# A nanobody against a bacterial cupin protein

The target was a bacterial cupin type-2 domain-containing protein, possibly one domain of a longer chain. Its binding site spanned several strands and adjoining loops.

Target sequence: MEPVNIENLKQFSKEGFRPNIIYMGTRFKIPLICMEDGQFIPPHPSAAGIFYVVEGTAEFTIVGEVKEVGAGSIVIASHGTERGIKAKGRLVVIAFHIT

Starting nanobody (VHH): EVQLAESGGGLVEPGGSLRLSCAASGRTLSNYNRGWGRQAPGKQRELVATIYSSGRTYYVDSVKGRFTISRDNAKNTVYLQMNSLKPEDTAVYYCNAYLIVDDIALGPSWGQGTQVTVSS

Predicted complex (target, then binder):
């Protein structure tokens, strides 16, 4: 698989966001999440996830607890735990969902 | 394409109640998570409530015990019952819909909004 440069995959929309999918496999998936200021994904249960904040500031909600993190941070959500993300400023997050 | 239409907003006195509706068209949304956000003047849109496709609900702390979200999949509609309204609940209320496919969130799609004003 060829190396991926995420700078070419950043995609923002004020109408709503759609992650650009870097990899979709049976064992793990890698969406690139790009959000404009104030956009959010409501808390929801999902697979185990590892989130790396590439740029901007994110407000993560994990099991009802809110944590604000900036670029360079790693956030981990265990399988089945509720997680949500809100952008504070323009946000880029790379996610690794482990199935 | 999904289209969402809110209704039921209006002017109400503190302590009053309103019921918002959000009808969807374009496709059946029974497998979607549905929800409500709100935006007060000069503020960012904030989450209010979500009802998952499973039927489970989530509420932000500021509305717990006062607001109830429900869905009627046969009518492709979600509702927000708002009780014990306070002036700080004044905002444009938007419904949303989003889908989780293979653990990846798609959307949300948002409606055009309905104004709720709680006059003190």

Numbering is sequential along each chain and follows no antibody scheme. All structures and outcomes here were computed, and none was measured in an assay.

Initially, the binder's CDR3 reached from target Pro42 and His44 to Lys29 and His97. CDR2 lay along target Pro43 to Pro45 and Glu82, while the framework met target Asp37, Phe40 and Lys86. At each step a script edited the working design, meaning the best so far.

## CDR3 and the target's Lys29 and Phe17

The first step was p.Asp103Lys, and the binder's predicted hold on the target was weaker. Binder Asp103 had formed a salt bridge with target Lys29 and hydrogen bonds with target Ser46, Ala47 and His97. The variant could not be placed reliably, plausibly because it set one positive charge against another.

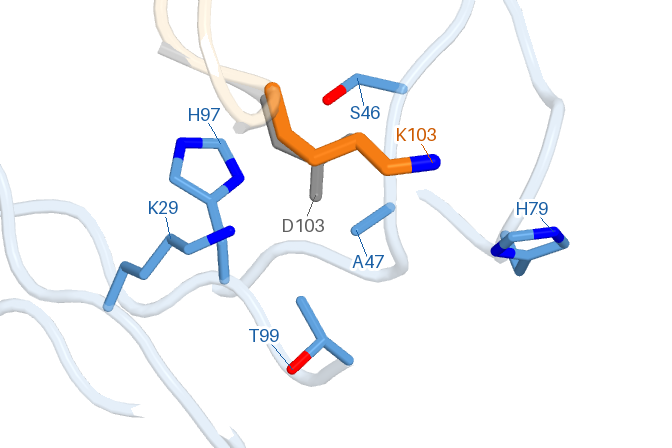
The p.Asp103Lys edit near target Lys29, Ser46, Ala47 and His97, with the old side chain gray, the new one orange and target residues blue. Dashes in these pictures mark polar contacts in a single prediction; the discussion ignores those that don't recur across predictions.

With p.Pro108Tyr, the nanobody was expected to bind worse. The proline had grazed target Glu15 to Phe17 and Phe40. Tyrosine stayed just as peripheral, brushing target Arg18 instead of Phe40, although binder Thr50 gained contact with target Pro42. The large ring apparently found nowhere to settle.

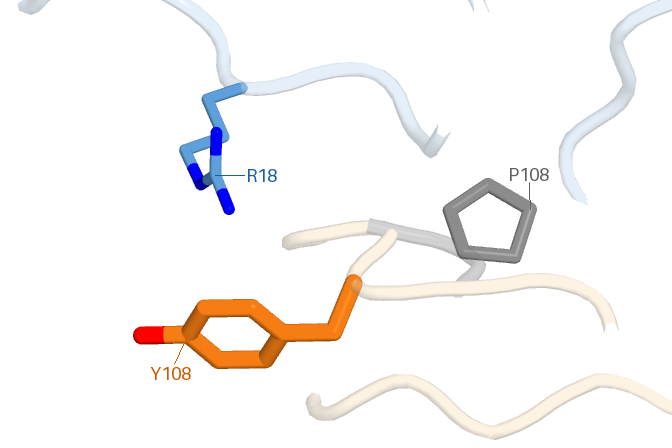
The p.Pro108Tyr edit beside target Arg18, with the old binder superposed on the new pose.

## CDR2 and CDR3 around target Ile41 to Ala47

The p.Arg56Tyr variant was modelled as binding far less tightly than the working design. In CDR2, Arg56 had made a salt bridge with target Glu82. Neutral tyrosine cannot replace that pairing, which may be why no dependable pose emerged.

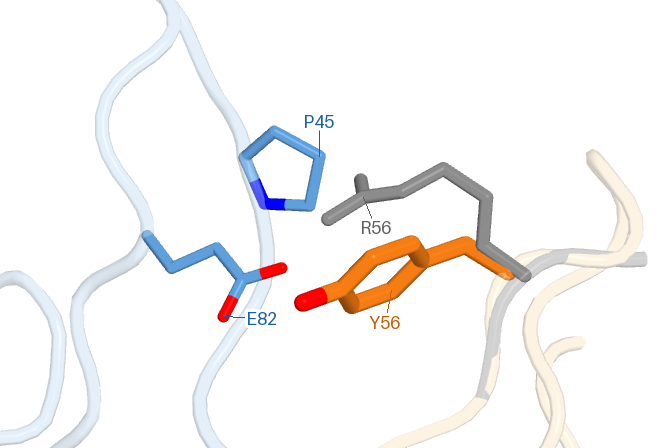
The p.Arg56Tyr edit near target Pro45 and Glu82, with the variant superposed on the earlier pose.

In the p.Tyr58Leu variant, the computed hold was essentially unchanged, and tyrosine stayed. Either side chain at this CDR2 position rested against target Pro43, suggesting that nonpolar contact mattered more than aromaticity.

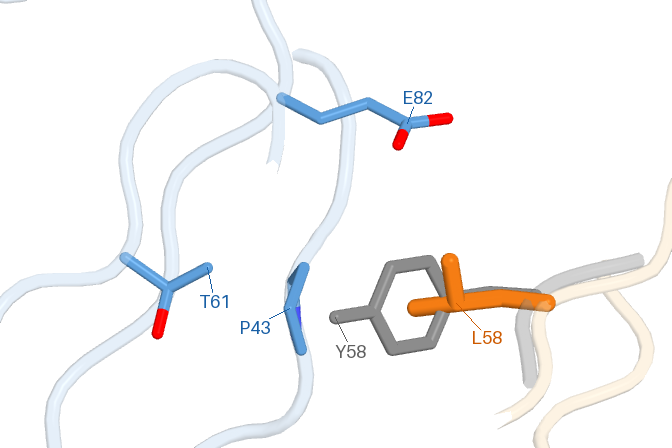
The p.Tyr58Leu edit with target Pro43, Thr61 and Glu82.

With p.Pro108Val, the nanobody was predicted to bind about equally well, so proline remained. Valine leaned on target Phe17, which proline had only skimmed, and binder Tyr98 gained a hydrogen bond to the target's Pro43 backbone. Binder Ala105 lost contact with target Ile41, perhaps offsetting those gains.

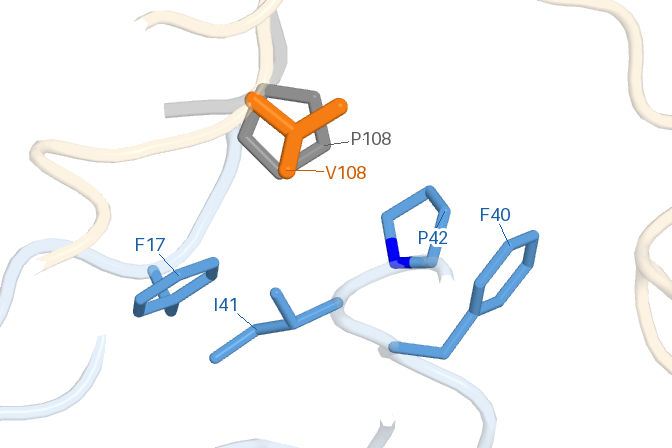
The p.Pro108Val edit among target Phe17, Phe40, Ile41 and Pro42.

The p.Tyr52Lys variant was computed to bind far less tightly than the working design. CDR2's Tyr52 had lain across target Pro43, His44 and Pro45 and hydrogen-bonded to the Pro43 backbone. Lysine gave no trustworthy complex, probably because a flexible, charged chain is a poor substitute for a flat face against those rings.

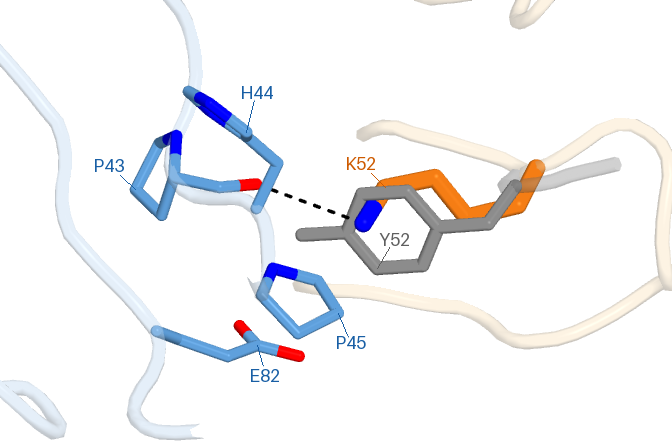
The p.Tyr52Lys edit beside target Pro43, His44, Pro45 and Glu82.

In the p.Ala105Thr variant, the predicted hold was weaker. Threonine kept this CDR3 position's contact with target Ile41 and added Phe17, but binder Asp103 lost its backbone hydrogen bond to target Ser46. The branched side chain may have nudged the loop out of position.

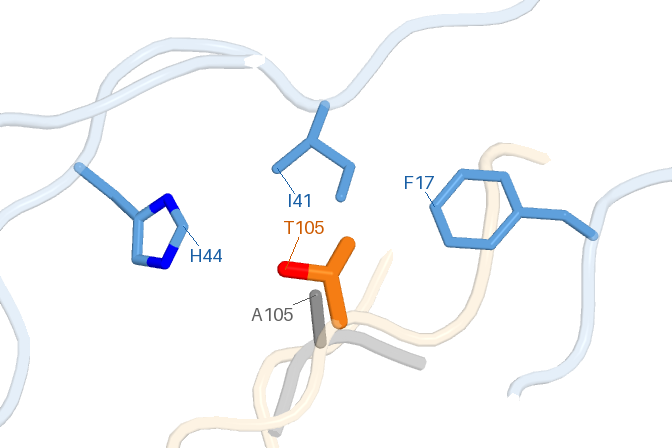
The p.Ala105Thr edit with target Phe17, Ile41 and His44.

With p.Asp103Arg, the nanobody was expected to bind far worse. Where aspartate had paired with target Lys29 amid a network of hydrogen bonds, arginine yielded no reliable pose. As with lysine, a long, positive side chain seemed ill suited to this spot.

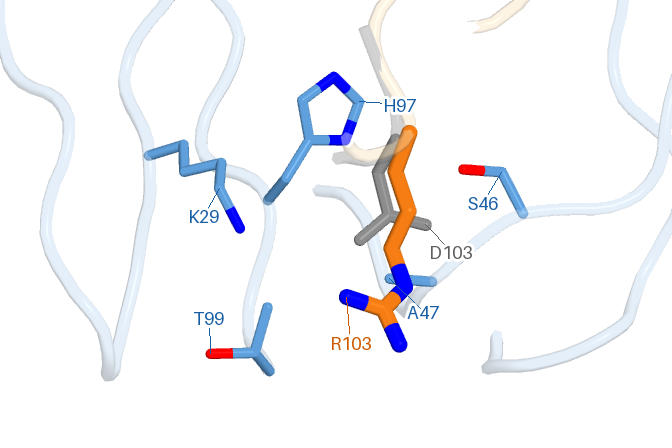
The p.Asp103Arg edit near target Lys29, Ser46, Ala47 and His97.

## CDR3 against target Gly16 and Phe17

The p.Gly107Ser variant was predicted to bind more tightly and became the working design. Glycine had scarcely reached target Phe17, whereas serine sat against both Gly16 and Phe17. Binder Tyr98 gained a hydrogen bond to the target's Pro43 backbone, binder Tyr58 reached target Gly64, and binder Pro108 replaced Leu47 against target Pro42. A small side chain may have filled a gap and helped seat the loop.

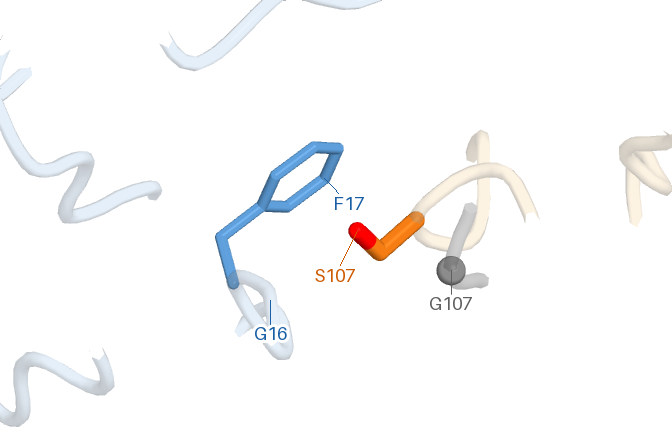
The p.Gly107Ser edit beside target Gly16 and Phe17.

In the p.Ser107Phe variant, the modelled hold was far weaker. Serine's fit against target Gly16 and Phe17 gave way to an uncertain pose, suggesting too little room for a ring.

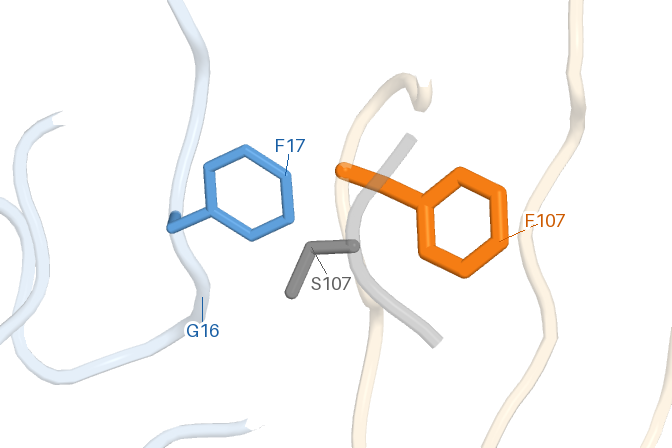
The p.Ser107Phe edit beside target Gly16 and Phe17.

With p.Ser107Met, the nanobody was predicted to bind worse. Methionine touched target Phe17, and their backbones were hydrogen-bonded, but it left Gly16. Despite some gains elsewhere, binder Tyr52 lost target Pro45 and Glu82, and binder Tyr58 lost target Gly64. The extra bulk may have shifted CDR2 from a distance.

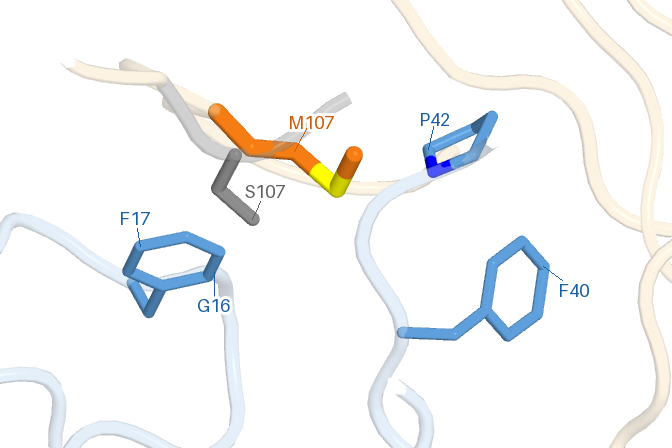
The p.Ser107Met edit with target Gly16, Phe17, Phe40 and Pro42.

## The backbone of target Pro43

The p.Tyr52Trp variant was computed to bind more tightly than the working design, and the edit was kept. Tryptophan preserved the hydrogen bond to the target's Pro43 backbone and the contacts with Pro43 to Pro45 and Glu82. Binder Asp102 and Asp103 gained contact with target Met24 and His97, respectively. The broader indole probably covered the same patch more fully while still donating a hydrogen bond.

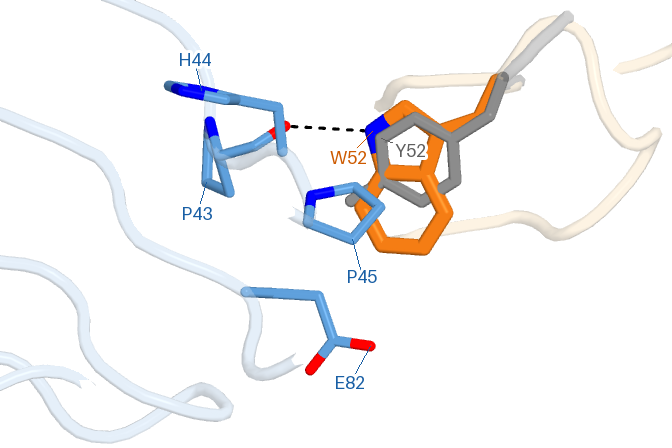
The p.Tyr52Trp edit against target Pro43, His44, Pro45 and Glu82.

In the p.Tyr98Phe variant, the predicted hold was far weaker. This CDR3 ring still met target Pro42, but without its hydroxyl it could not bond to the Pro43 backbone. Binder Trp52 also lost its own bond there and its contact with target Pro45. New contacts elsewhere did not compensate, so the hydroxyl may have organized this whole patch.

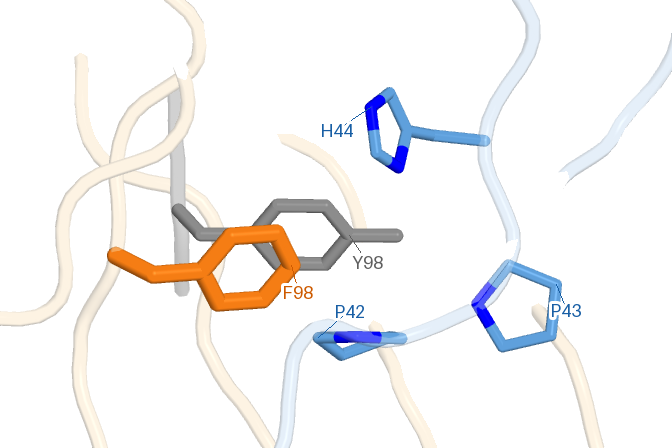
The p.Tyr98Phe edit near target Pro42, Pro43 and His44.

## The surfaces around target Arg18 and His44

With p.Leu106Asn, the nanobody was expected to bind better, and the edit was carried forward. The CDR3 leucine had only brushed target Phe17, while asparagine lay against target Arg18, plausibly a better setting for a polar amide. Binder Tyr98 added contacts with target Ile41 and His44, and binder Leu47 regained target Pro42. Binder Asp103 lost its backbone bond to target Ser46, and binder Pro108 left target Phe17.

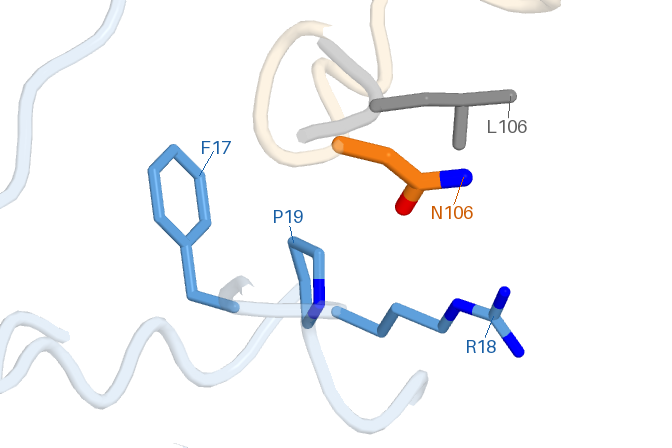
The p.Leu106Asn edit with target Phe17, Arg18 and Pro19.

The p.Thr50Lys variant was modelled as binding far less tightly than the working design. CDR2's Thr50 had made only glancing contact with target Pro42 and Pro43, yet the variant could not be positioned with confidence. Lysine probably crowded a largely nonpolar space with an unpaired charge.

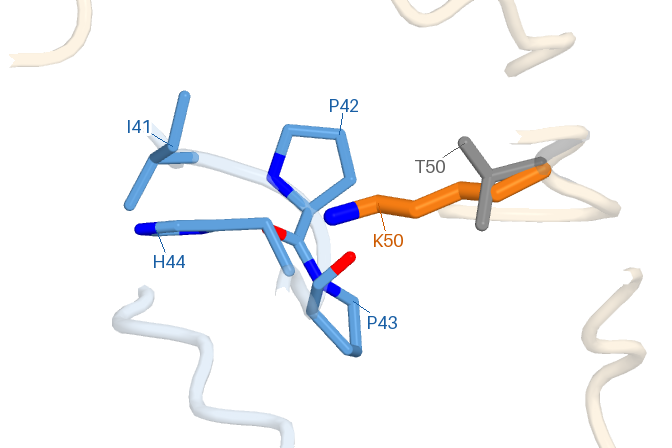
The p.Thr50Lys edit near target Ile41 to His44, with the variant superposed on the earlier pose.

In the p.Ser107Gly reversion, the computed hold was weaker. Glycine kept the backbone hydrogen bond that serine by then made with target Phe17, but lost the packing against Gly16 and Phe17. Binder Asp103 also lost hydrogen bonds to target Ala47 and His97, and its bond to target Ser46 moved to its backbone. This supported the idea that serine steadied the loop.

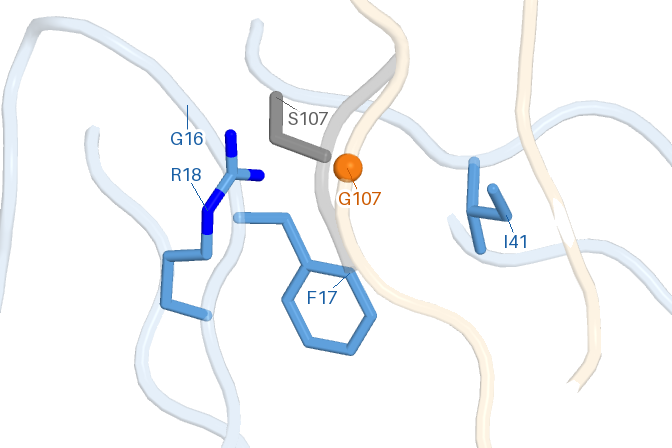
The p.Ser107Gly edit with target Gly16, Phe17, Arg18 and Ile41.

With p.Asn33His, the nanobody was predicted to bind better, and the edit was kept. This CDR1 asparagine had just reached target His44, and histidine lightly touched both His44 and Pro45. Such faint contacts did not explain the gain.

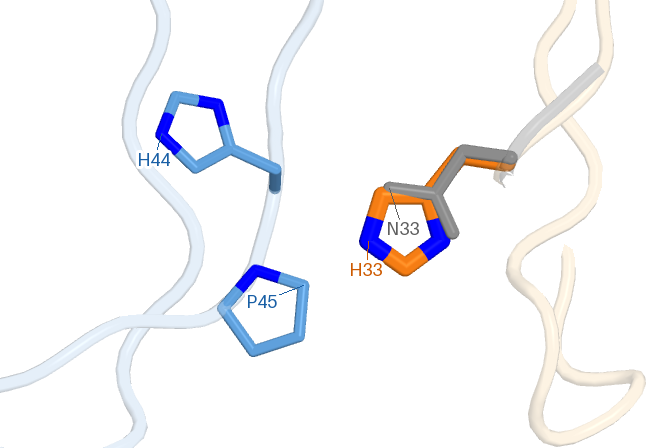
The p.Asn33His edit near target His44 and Pro45.

## The whole interface

The best design was p.Asn33His/p.Tyr52Trp/p.Leu106Asn/p.Gly107Ser. It was predicted to bind far better than the starting nanobody, through a confidently modelled interface.

Final sequence: EVQLAESGGGLVEPGGSLRLSCAASGRTLSNYHRGWGRQAPGKQRELVATIWSSGRTYYVDSVKGRFTISRDNAKNTVYLQMNSLKPEDTAVYYCNAYLIVDDIANSPSWGQGTQVTVSS

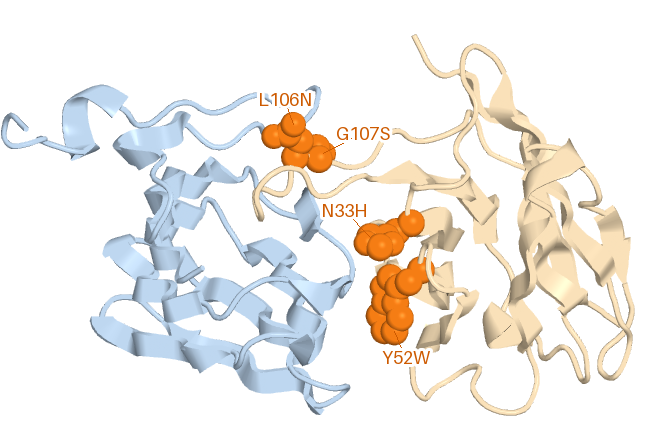
The final complex, with the target pale blue, the binder pale orange and side chains that differ from the start as orange spheres.

The predictions favored complementary charges, with binder Asp103 facing target Lys29 and binder Arg56 facing target Glu82. Around target Pro43 they favored aromatic side chains able to donate a hydrogen bond, namely binder Trp52 and Tyr98. They also preferred a small serine at binder position 107, alanine over threonine at 105, polar asparagine at 106 and histidine at 33. Leucine at 58 and valine at 108 were tolerated without benefit.

Binder Ile104 occupied a nonpolar patch of target Pro19, Ile21, Met24 and Pro31, and framework Leu47 and Trp110 covered target Phe40, though no step tested these positions. The changes to avoid in the binder, by these predictions, were positive side chains at 50, 52 or 103, loss of the Arg56 charge or the Tyr98 hydroxyl, and bulky side chains at 107 or 108.